Scientist: The target is a four helix bundle protein: MKEIIKNRTKKFASDCWKLCSKFPISREYNAYCNQLIRCSSSVGANYRAACRAKSTADFINKLKIVEEEADESMYFLELFSEITDKEKIEINRLHKEVNEILSIIVSSIKTIRSRTQKS

The starting nanobody, numbered sequentially along its chain, is: QLQLVETGGGLVKPGGSLRLSCVVSGFPVSYLRMAWVRQAPGKELEWVSSIRPSLGEIYYEDSVKGRFTISTDNAKNTLYLQMSSLKPEDTAVYYCARVLAKGNKYVYWGQGTQVTVSS

Backbone model:
């Protein structure tokens, strides 16, 4: 499971970068592209940091950061849909993909909290 | 592009009921963290309830628990707030909003719908 999510989050970041490369070079597009590239890359980076966590509490805290960066990536994809008619299929695909990643992260947090409460 | 349109407000007597609707366009409402917020005249915005349908997460502000129910109809891409046992202090403009996990920021807003509870 951990290796699958590492690869999936890496591909998500790469695909967001490729999406941004298809947009015009302008001050307006560059500003939002930089934000999407930052937060989409942070999803995978923080997930990998969570996999190296030294405690259950540290693991949960790092997964919460992954959740925040995944949700912020969704926000910038939503913004792109507002400001351009270009690449709508890819924007919607990436939005769905990061929602699936987010669902896995939140399910992991819930599972760990359930075991901690029953200990 | 993400658009939110609220309807269903009106004048109602104390103890009455109303159902607010928020039609969501552009993205599946089931993927989004959404909230109802309200603003009474001369007061600050107050969070009422939030939902993230794909994750099964529903939360209520203490003063509305047991009286208000948040839900979605994913086929109609619509968010609802069923309000019962209405009180004069529930008088406000009600907004649906898209909410980011990071910082609980309200990043998209509807135009609002007026709810007035008066004898």
């Amino acid at each position: 499971m951990k290796e699958i999510i590492k690869n999936r989050t890496k591909k998500f970041a790469s695909d967001c970068w490729k999406l941004c490369s298809k947009f015009p070079i302008s001050r307006e597009y560059n500003a939002y592209c930089n934000q999407l590239i930052r937060c989409s890359s942070s999803v995978g980076a923080n997930y990998r940091a969570a996999c190296r966590a030294k405690s259950t509490a540290d693991f949960i805290n790092k997964l919460k950061i992954v959740e925040e960066e995944a949700d912020e990536s969704m926000y910038f994809l939503e913004l792109f849909s507002e400001i351009t008619d270009k690449e709508k299929i890819e924007i919607n695909r990436l939005h769905k993909e990061v929602n699936e990643i987010l669902s896995i992260i939140v399910s992991s947090i819930k599972t760990i909290r359930s075991r901690t409460q029953k200990s | 592009q993400l658009q939110l349109v609220e309807t269903g407000g009106g004048l109602v007597k104390p103890g009455g009921s109303l159902r607010l609707s928020c039609v969501v366009s552009g993205f599946p409402v089931s993927y989004l963290r959404m909230a109802w917020v309200r603003q009474a005249p001369g007061k600050e915005l107050e969070w009422v309830s939030s939902i993230r349908p794909s994750l099964g997460e529903i939360y209520y502000e203490d003063s509305v628990k047991g009286r208000f129910t948040i839900s979605t109809d994913n086929a109609k891409n619509t968010l609802y707030l069923q309000m019962s046992s209405l009180k004069p202090e529930d008088t406000a403009v009600y907004y649906c909003a898209r909410v980011l996990a990071k910082g609980n920021k309200y990043v998209y807003w509807g135009q609002g719908t007026q709810v007035t509870v008066s004898s």

Colleague: Every structure and binding outcome here comes from computation, not experiment.

Scientist: The first round changes the binder's phenylalanine 27 to threonine. What does that ring touch?

Colleague: It sits in CDR1, against the target's Glu78, Ser81 and His95. Predicted affinity decreases, so the starting design remains the template, our best so far. The variant has no reliable pose, but threonine is probably too small to cover that patch.

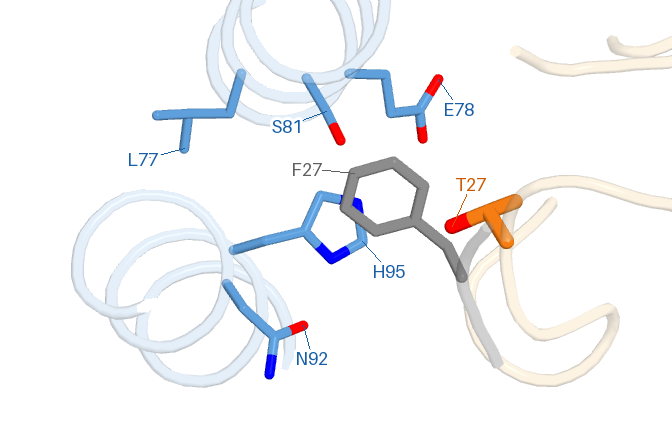
Phenylalanine 27 to threonine, with the old side chain gray, the new one orange, and target Leu77, Glu78, Ser81, Asn92 and His95 blue. Throughout, dashed lines are the polar contacts of just the one model drawn; the text follows the consensus of the predictions, so the two can differ.

Scientist: And alanine 101 to glycine, in CDR3?

Colleague: Ala101 rests on the target's Asp71 and shares a backbone hydrogen bond with it. Glycine underperforms in silico. Its placement is uncertain, though removing the methyl group may cost packing and loosen the loop.

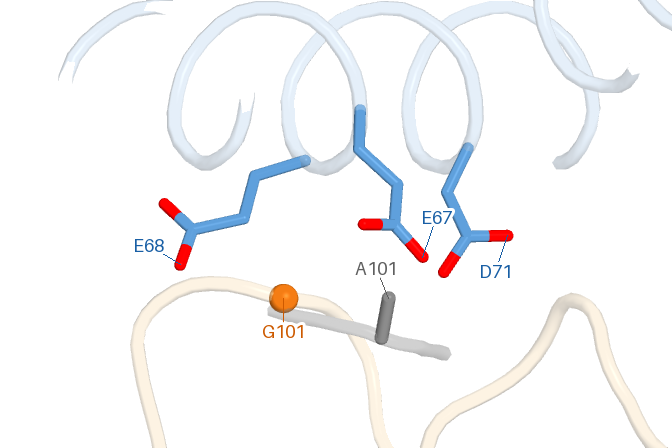
Alanine 101 to glycine, near target Glu67, Glu68 and Asp71.

Scientist: What about leucine 32 to phenylalanine, in CDR1?

Colleague: Leu32 only grazes the target's Met74, Glu78 and His95. The variant is far inferior by the score. No dependable pose emerges; perhaps the rigid ring needs more room than this spot offers.

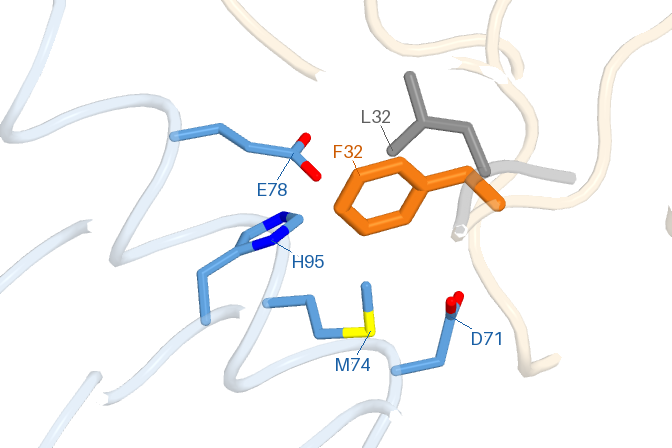
Leucine 32 to phenylalanine, laid onto the template's pose, with target Asp71, Met74, Glu78 and His95.

Scientist: How does leucine 100 to proline fare?

Colleague: This CDR3 leucine leans on the target's Tyr75. Predicted affinity decreases sharply, and the binder cannot be placed confidently. Proline likely sacrifices that hydrophobic contact while constraining the loop's backbone.

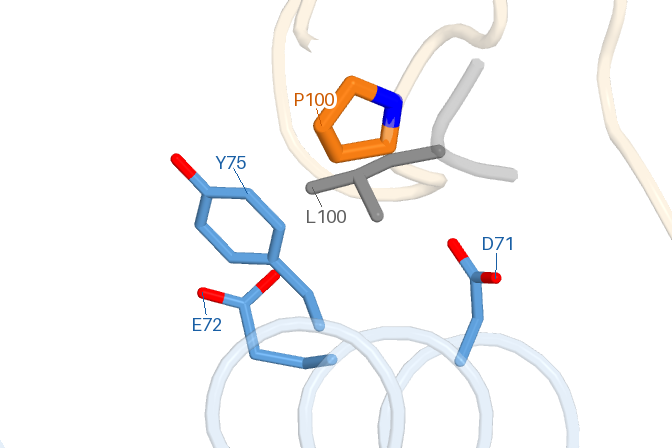
Leucine 100 to proline, beside target Asp71, Glu72 and Tyr75.

Scientist: In CDR2, what comes of changing leucine 55 to methionine?

Colleague: Leu55 contacts the target's Ser103 and Val106, with a backbone hydrogen bond to Lys110. The score is about level, so the template stands. Methionine keeps those contacts and also reaches target Leu102, but its flexibility may offset the extra packing.

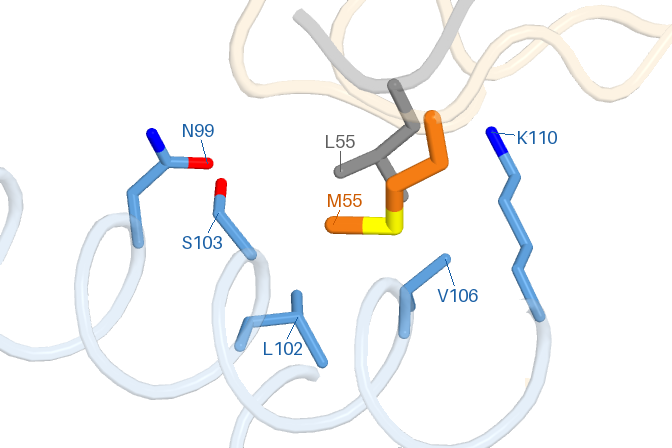
Leucine 55 to methionine, with target Leu102, Ser103, Val106 and Lys110.

Scientist: Next is arginine 98 to lysine, in CDR3.

Colleague: Arg98 forms salt bridges with the target's Asp71 and Glu78. Lysine underperforms badly in silico, leaving no trustworthy pose. Charge alone seems insufficient: arginine's broad guanidinium group may span the two carboxylates as a single amine cannot.

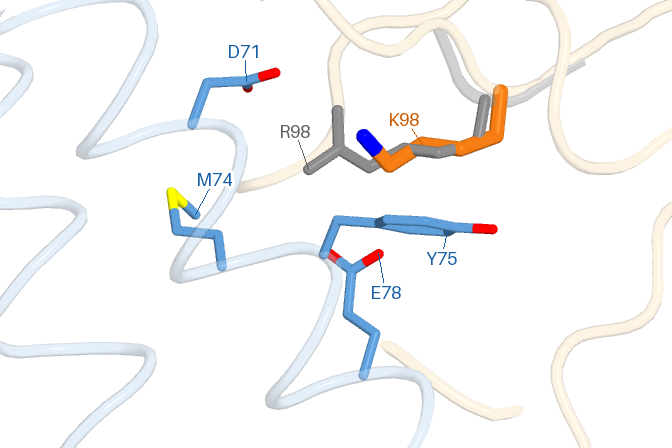
Arginine 98 to lysine, among target Asp71, Met74, Tyr75 and Glu78.

Scientist: What about glutamate 57 to methionine together with arginine 98 to phenylalanine?

Colleague: Glu57, in CDR2, brushes the target's Val106 and Lys110, while Arg98 holds those salt bridges. The pair is much inferior by the score, and its contacts are unresolved. I suspect the lost bridges, although this round isolates neither substitution.

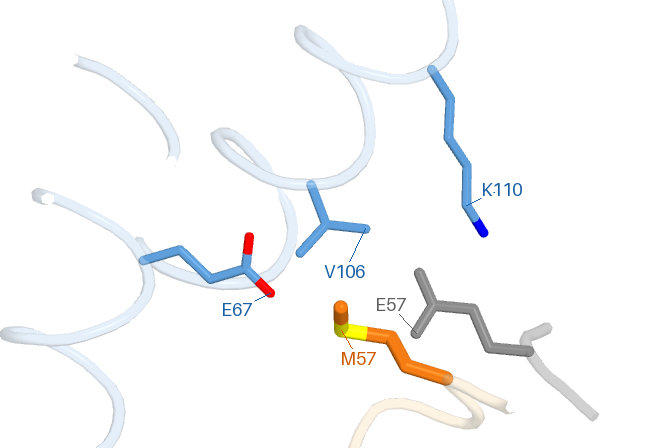
Glutamate 57 to methionine, near target Glu67, Val106 and Lys110.

Scientist: And lysine 102 to arginine, in CDR3?

Colleague: Lys102 lies against the target's Glu68 and forms salt bridges with Glu69 and Glu72, close to the target's similarly charged Arg38. Predicted affinity is essentially unchanged, so lysine stays. Arginine keeps the glutamate contacts without the close approach to Arg38, and either cation appears to suit this acidic patch.

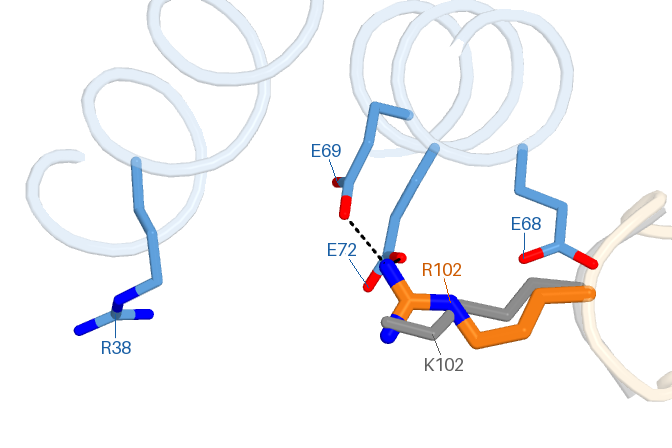
Lysine 102 to arginine, with target Arg38, Glu68, Glu69 and Glu72.

Scientist: This round combines arginine 98 to tyrosine with valine 99 to isoleucine.

Colleague: Arg98 bridges the target's Asp71 and Glu78, and its CDR3 neighbour Val99 hardly reaches Asp71. Predicted affinity decreases steeply, with no credible pose. The isoleucine's share is unknown, but every variant lacking Arg98 fares poorly, which suggests a need for arginine there.

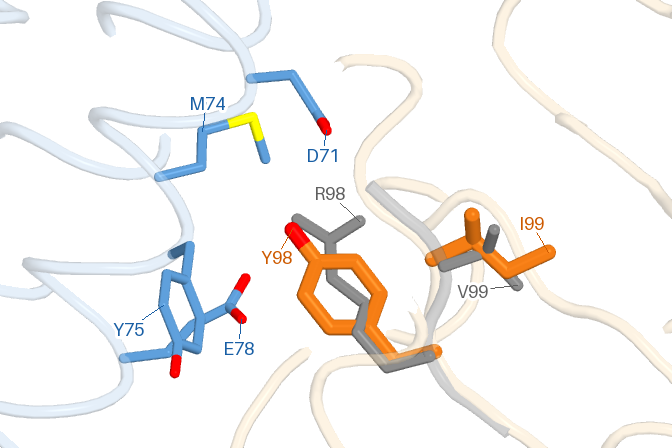
Arginine 98 to tyrosine and valine 99 to isoleucine, laid onto the template's pose, with target Asp71, Met74, Tyr75 and Glu78.

Scientist: What does glutamate 57 to glutamine do?

Colleague: Glu57 has only glancing contact with the target's Val106 and Lys110. The variant roughly ties in silico and is not kept. Glutamine skims target Glu67 and Val106, so this position is probably too peripheral for its charge to matter much.

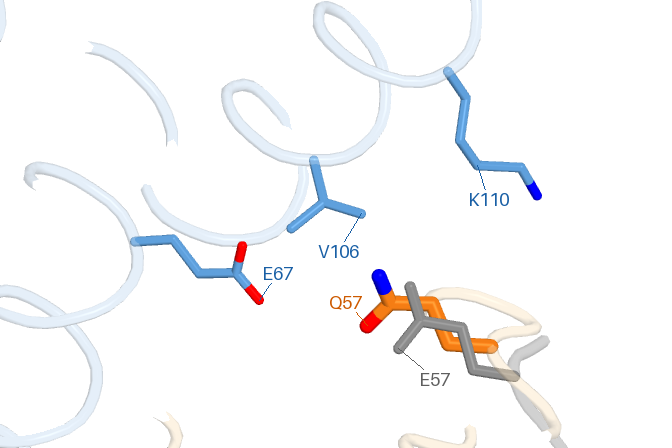
Glutamate 57 to glutamine, near target Glu67, Val106 and Lys110.

Scientist: How about leucine 55 to valine?

Colleague: Leu55, again, sits on the target's Ser103 and Val106, with a backbone hydrogen bond to Lys110. Valine outperforms it in silico, and this variant becomes the template. The contacts are the same and so don't explain the gain; possibly a compact, beta-branched side chain steadies the loop.

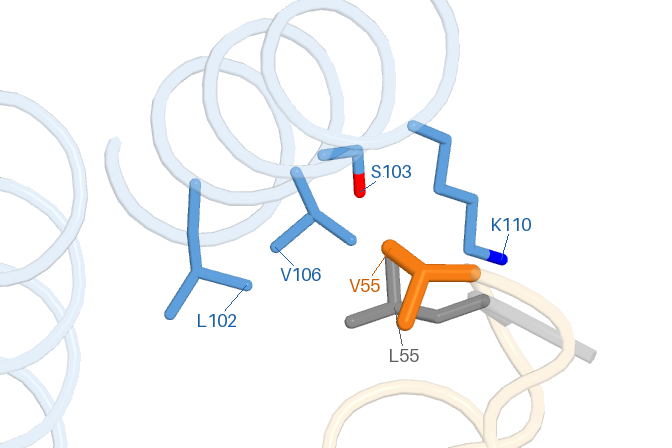
Leucine 55 to valine, with target Leu102, Ser103, Val106 and Lys110.

Scientist: On that template, what about alanine 101 to valine?

Colleague: Here Ala101 touches the target's Glu68 and Asp71 and has its backbone hydrogen bond to Asp71. Predicted affinity increases, and Val101 is carried forward. It retains those contacts and adds target Glu67, while the binder's Gln1 gains a backbone hydrogen bond to target Ser81. Given the glycine result, modest bulk seems to fill this space better.

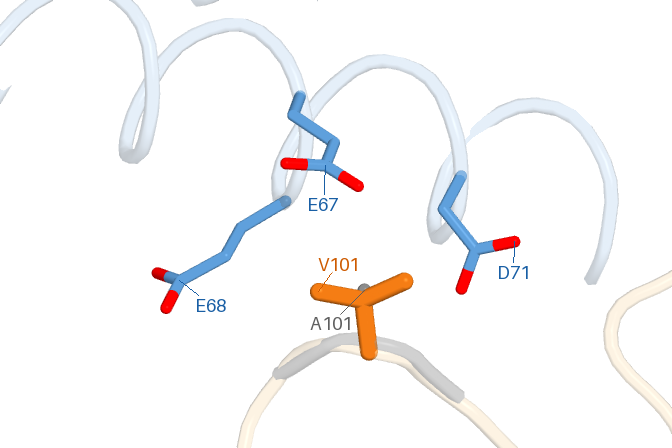
Alanine 101 to valine, beside target Glu67, Glu68 and Asp71.

Scientist: And proline 53 to alanine, in CDR2?

Colleague: Pro53 makes no lasting contact with the target. The variant is superior by the score, so Ala53 joins the template. Alanine makes no lasting contact either, and the binder's Val101 loses touch with target Glu67. Contacts cannot account for this result, though the loop may relax without proline's ring.

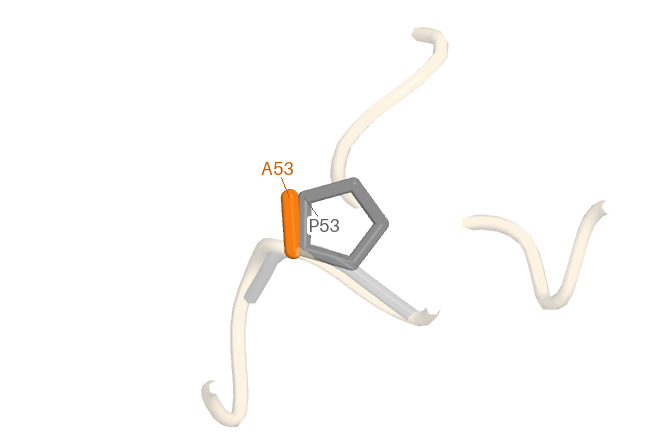
Proline 53 to alanine, with no target residue close enough to draw.

Scientist: Next come serine 54 to histidine and tyrosine 108 to alanine, together.

Colleague: Ser54, in CDR2, hydrogen bonds to the target's Asn99. Tyr108, in CDR3, lies against target Tyr75 and Glu82 and hydrogen bonds to the latter. This pair underperforms by a wide margin in silico. His54 bonds to target Ser103 instead, and Ala108 has no stable partner. Losing either set of original contacts could be responsible.

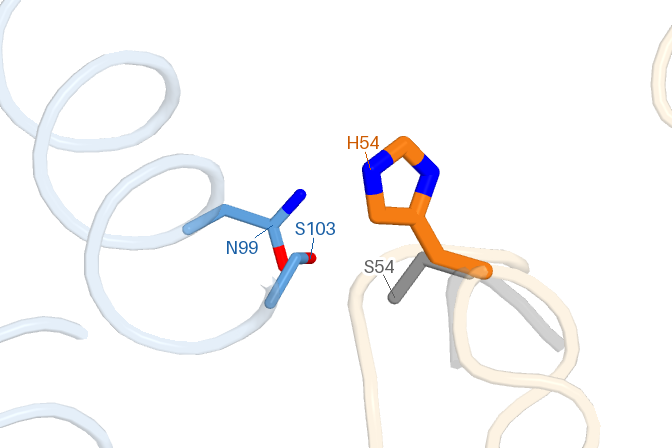
Serine 54 to histidine, near target Asn99 and Ser103.

Scientist: What about arginine 33 to lysine, in CDR1?

Colleague: Arg33 does not consistently engage the target. Predicted affinity holds about steady, and the template keeps arginine. Lysine is similarly disengaged, which probably explains the tolerance.

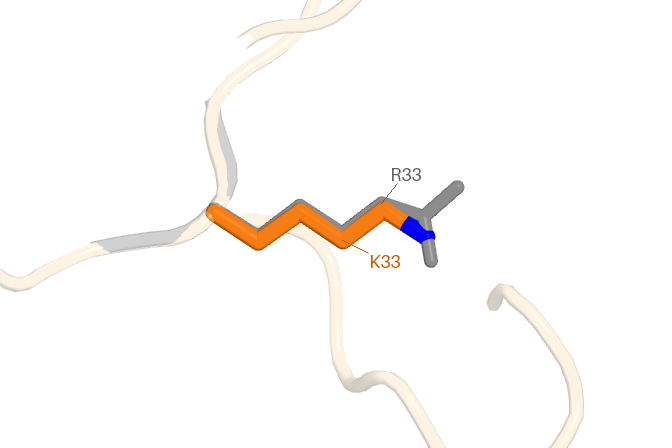
Arginine 33 to lysine, with no target residue within drawing range.

Scientist: And serine 54 to aspartate with tyrosine 108 to arginine?

Colleague: Ser54 has its hydrogen bond to the target's Asn99, while Tyr108 meets target Tyr75 and bonds to Glu82. The pair outperforms the template in silico, and both are kept. Asp54 preserves the Asn99 bond, and Arg108 forms a salt bridge with Glu82. That charge pairing may outweigh the lost aromatic packing, but neither substitution can be credited alone.

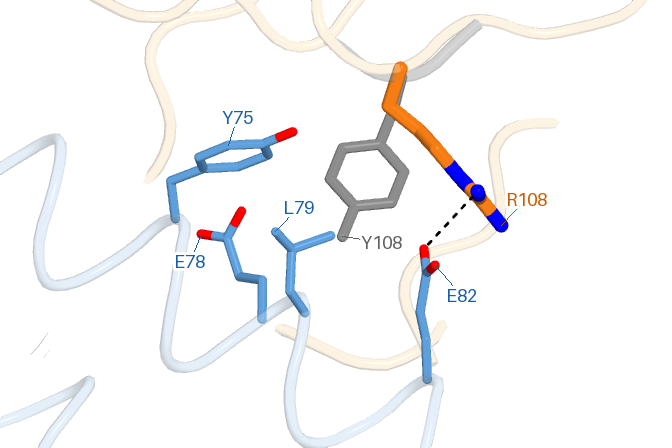
Tyrosine 108 to arginine, with target Tyr75, Glu78, Leu79 and Glu82.

Scientist: Which design ranks highest overall?

Colleague: The one carrying Ala53, Asp54, Val55, Val101 and Arg108. It is far superior to the start by the score, with a confidently predicted interface: QLQLVETGGGLVKPGGSLRLSCVVSGFPVSYLRMAWVRQAPGKELEWVSSIRADVGEIYYEDSVKGRFTISTDNAKNTLYLQMSSLKPEDTAVYYCARVLVKGNKYVRWGQGTQVTVSS

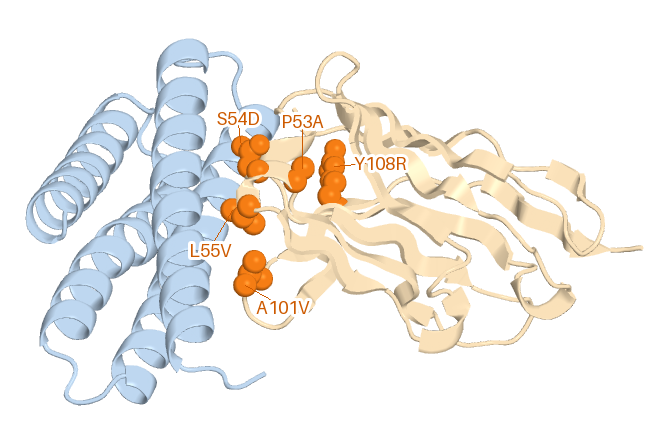
The whole final complex, target pale blue and binder pale orange, with side chains that differ from the start as orange spheres.

Scientist: So what does this target want from a binder?

Colleague: The predictions favor positive side chains along its acidic helical face. Binder Arg98 pairs with target Asp71 and Glu78, and appears to need to be arginine. Binder Arg52 also pairs with Asp71, lysine or arginine at 102 with target Glu69 and Glu72, and binder Arg108 with target Glu82.

Around those charges, they favor well-sized packing groups on the binder: aromatic Phe27 and Tyr31 by target His95, Leu100 and Val107 on target Tyr75, and compact valines at 55 and 101, where backbone hydrogen bonds also form. In CDR2, they favor alanine over proline at 53, and the best design keeps a hydrogen bond from position 54 to target Asn99.

They disfavor replacing Arg98, shrinking Phe27 to threonine, and putting phenylalanine at 32, proline at 100 or glycine at 101, as well as combining His54 with Ala108. The conservative substitutions at binder positions 33 and 57 make little predicted difference.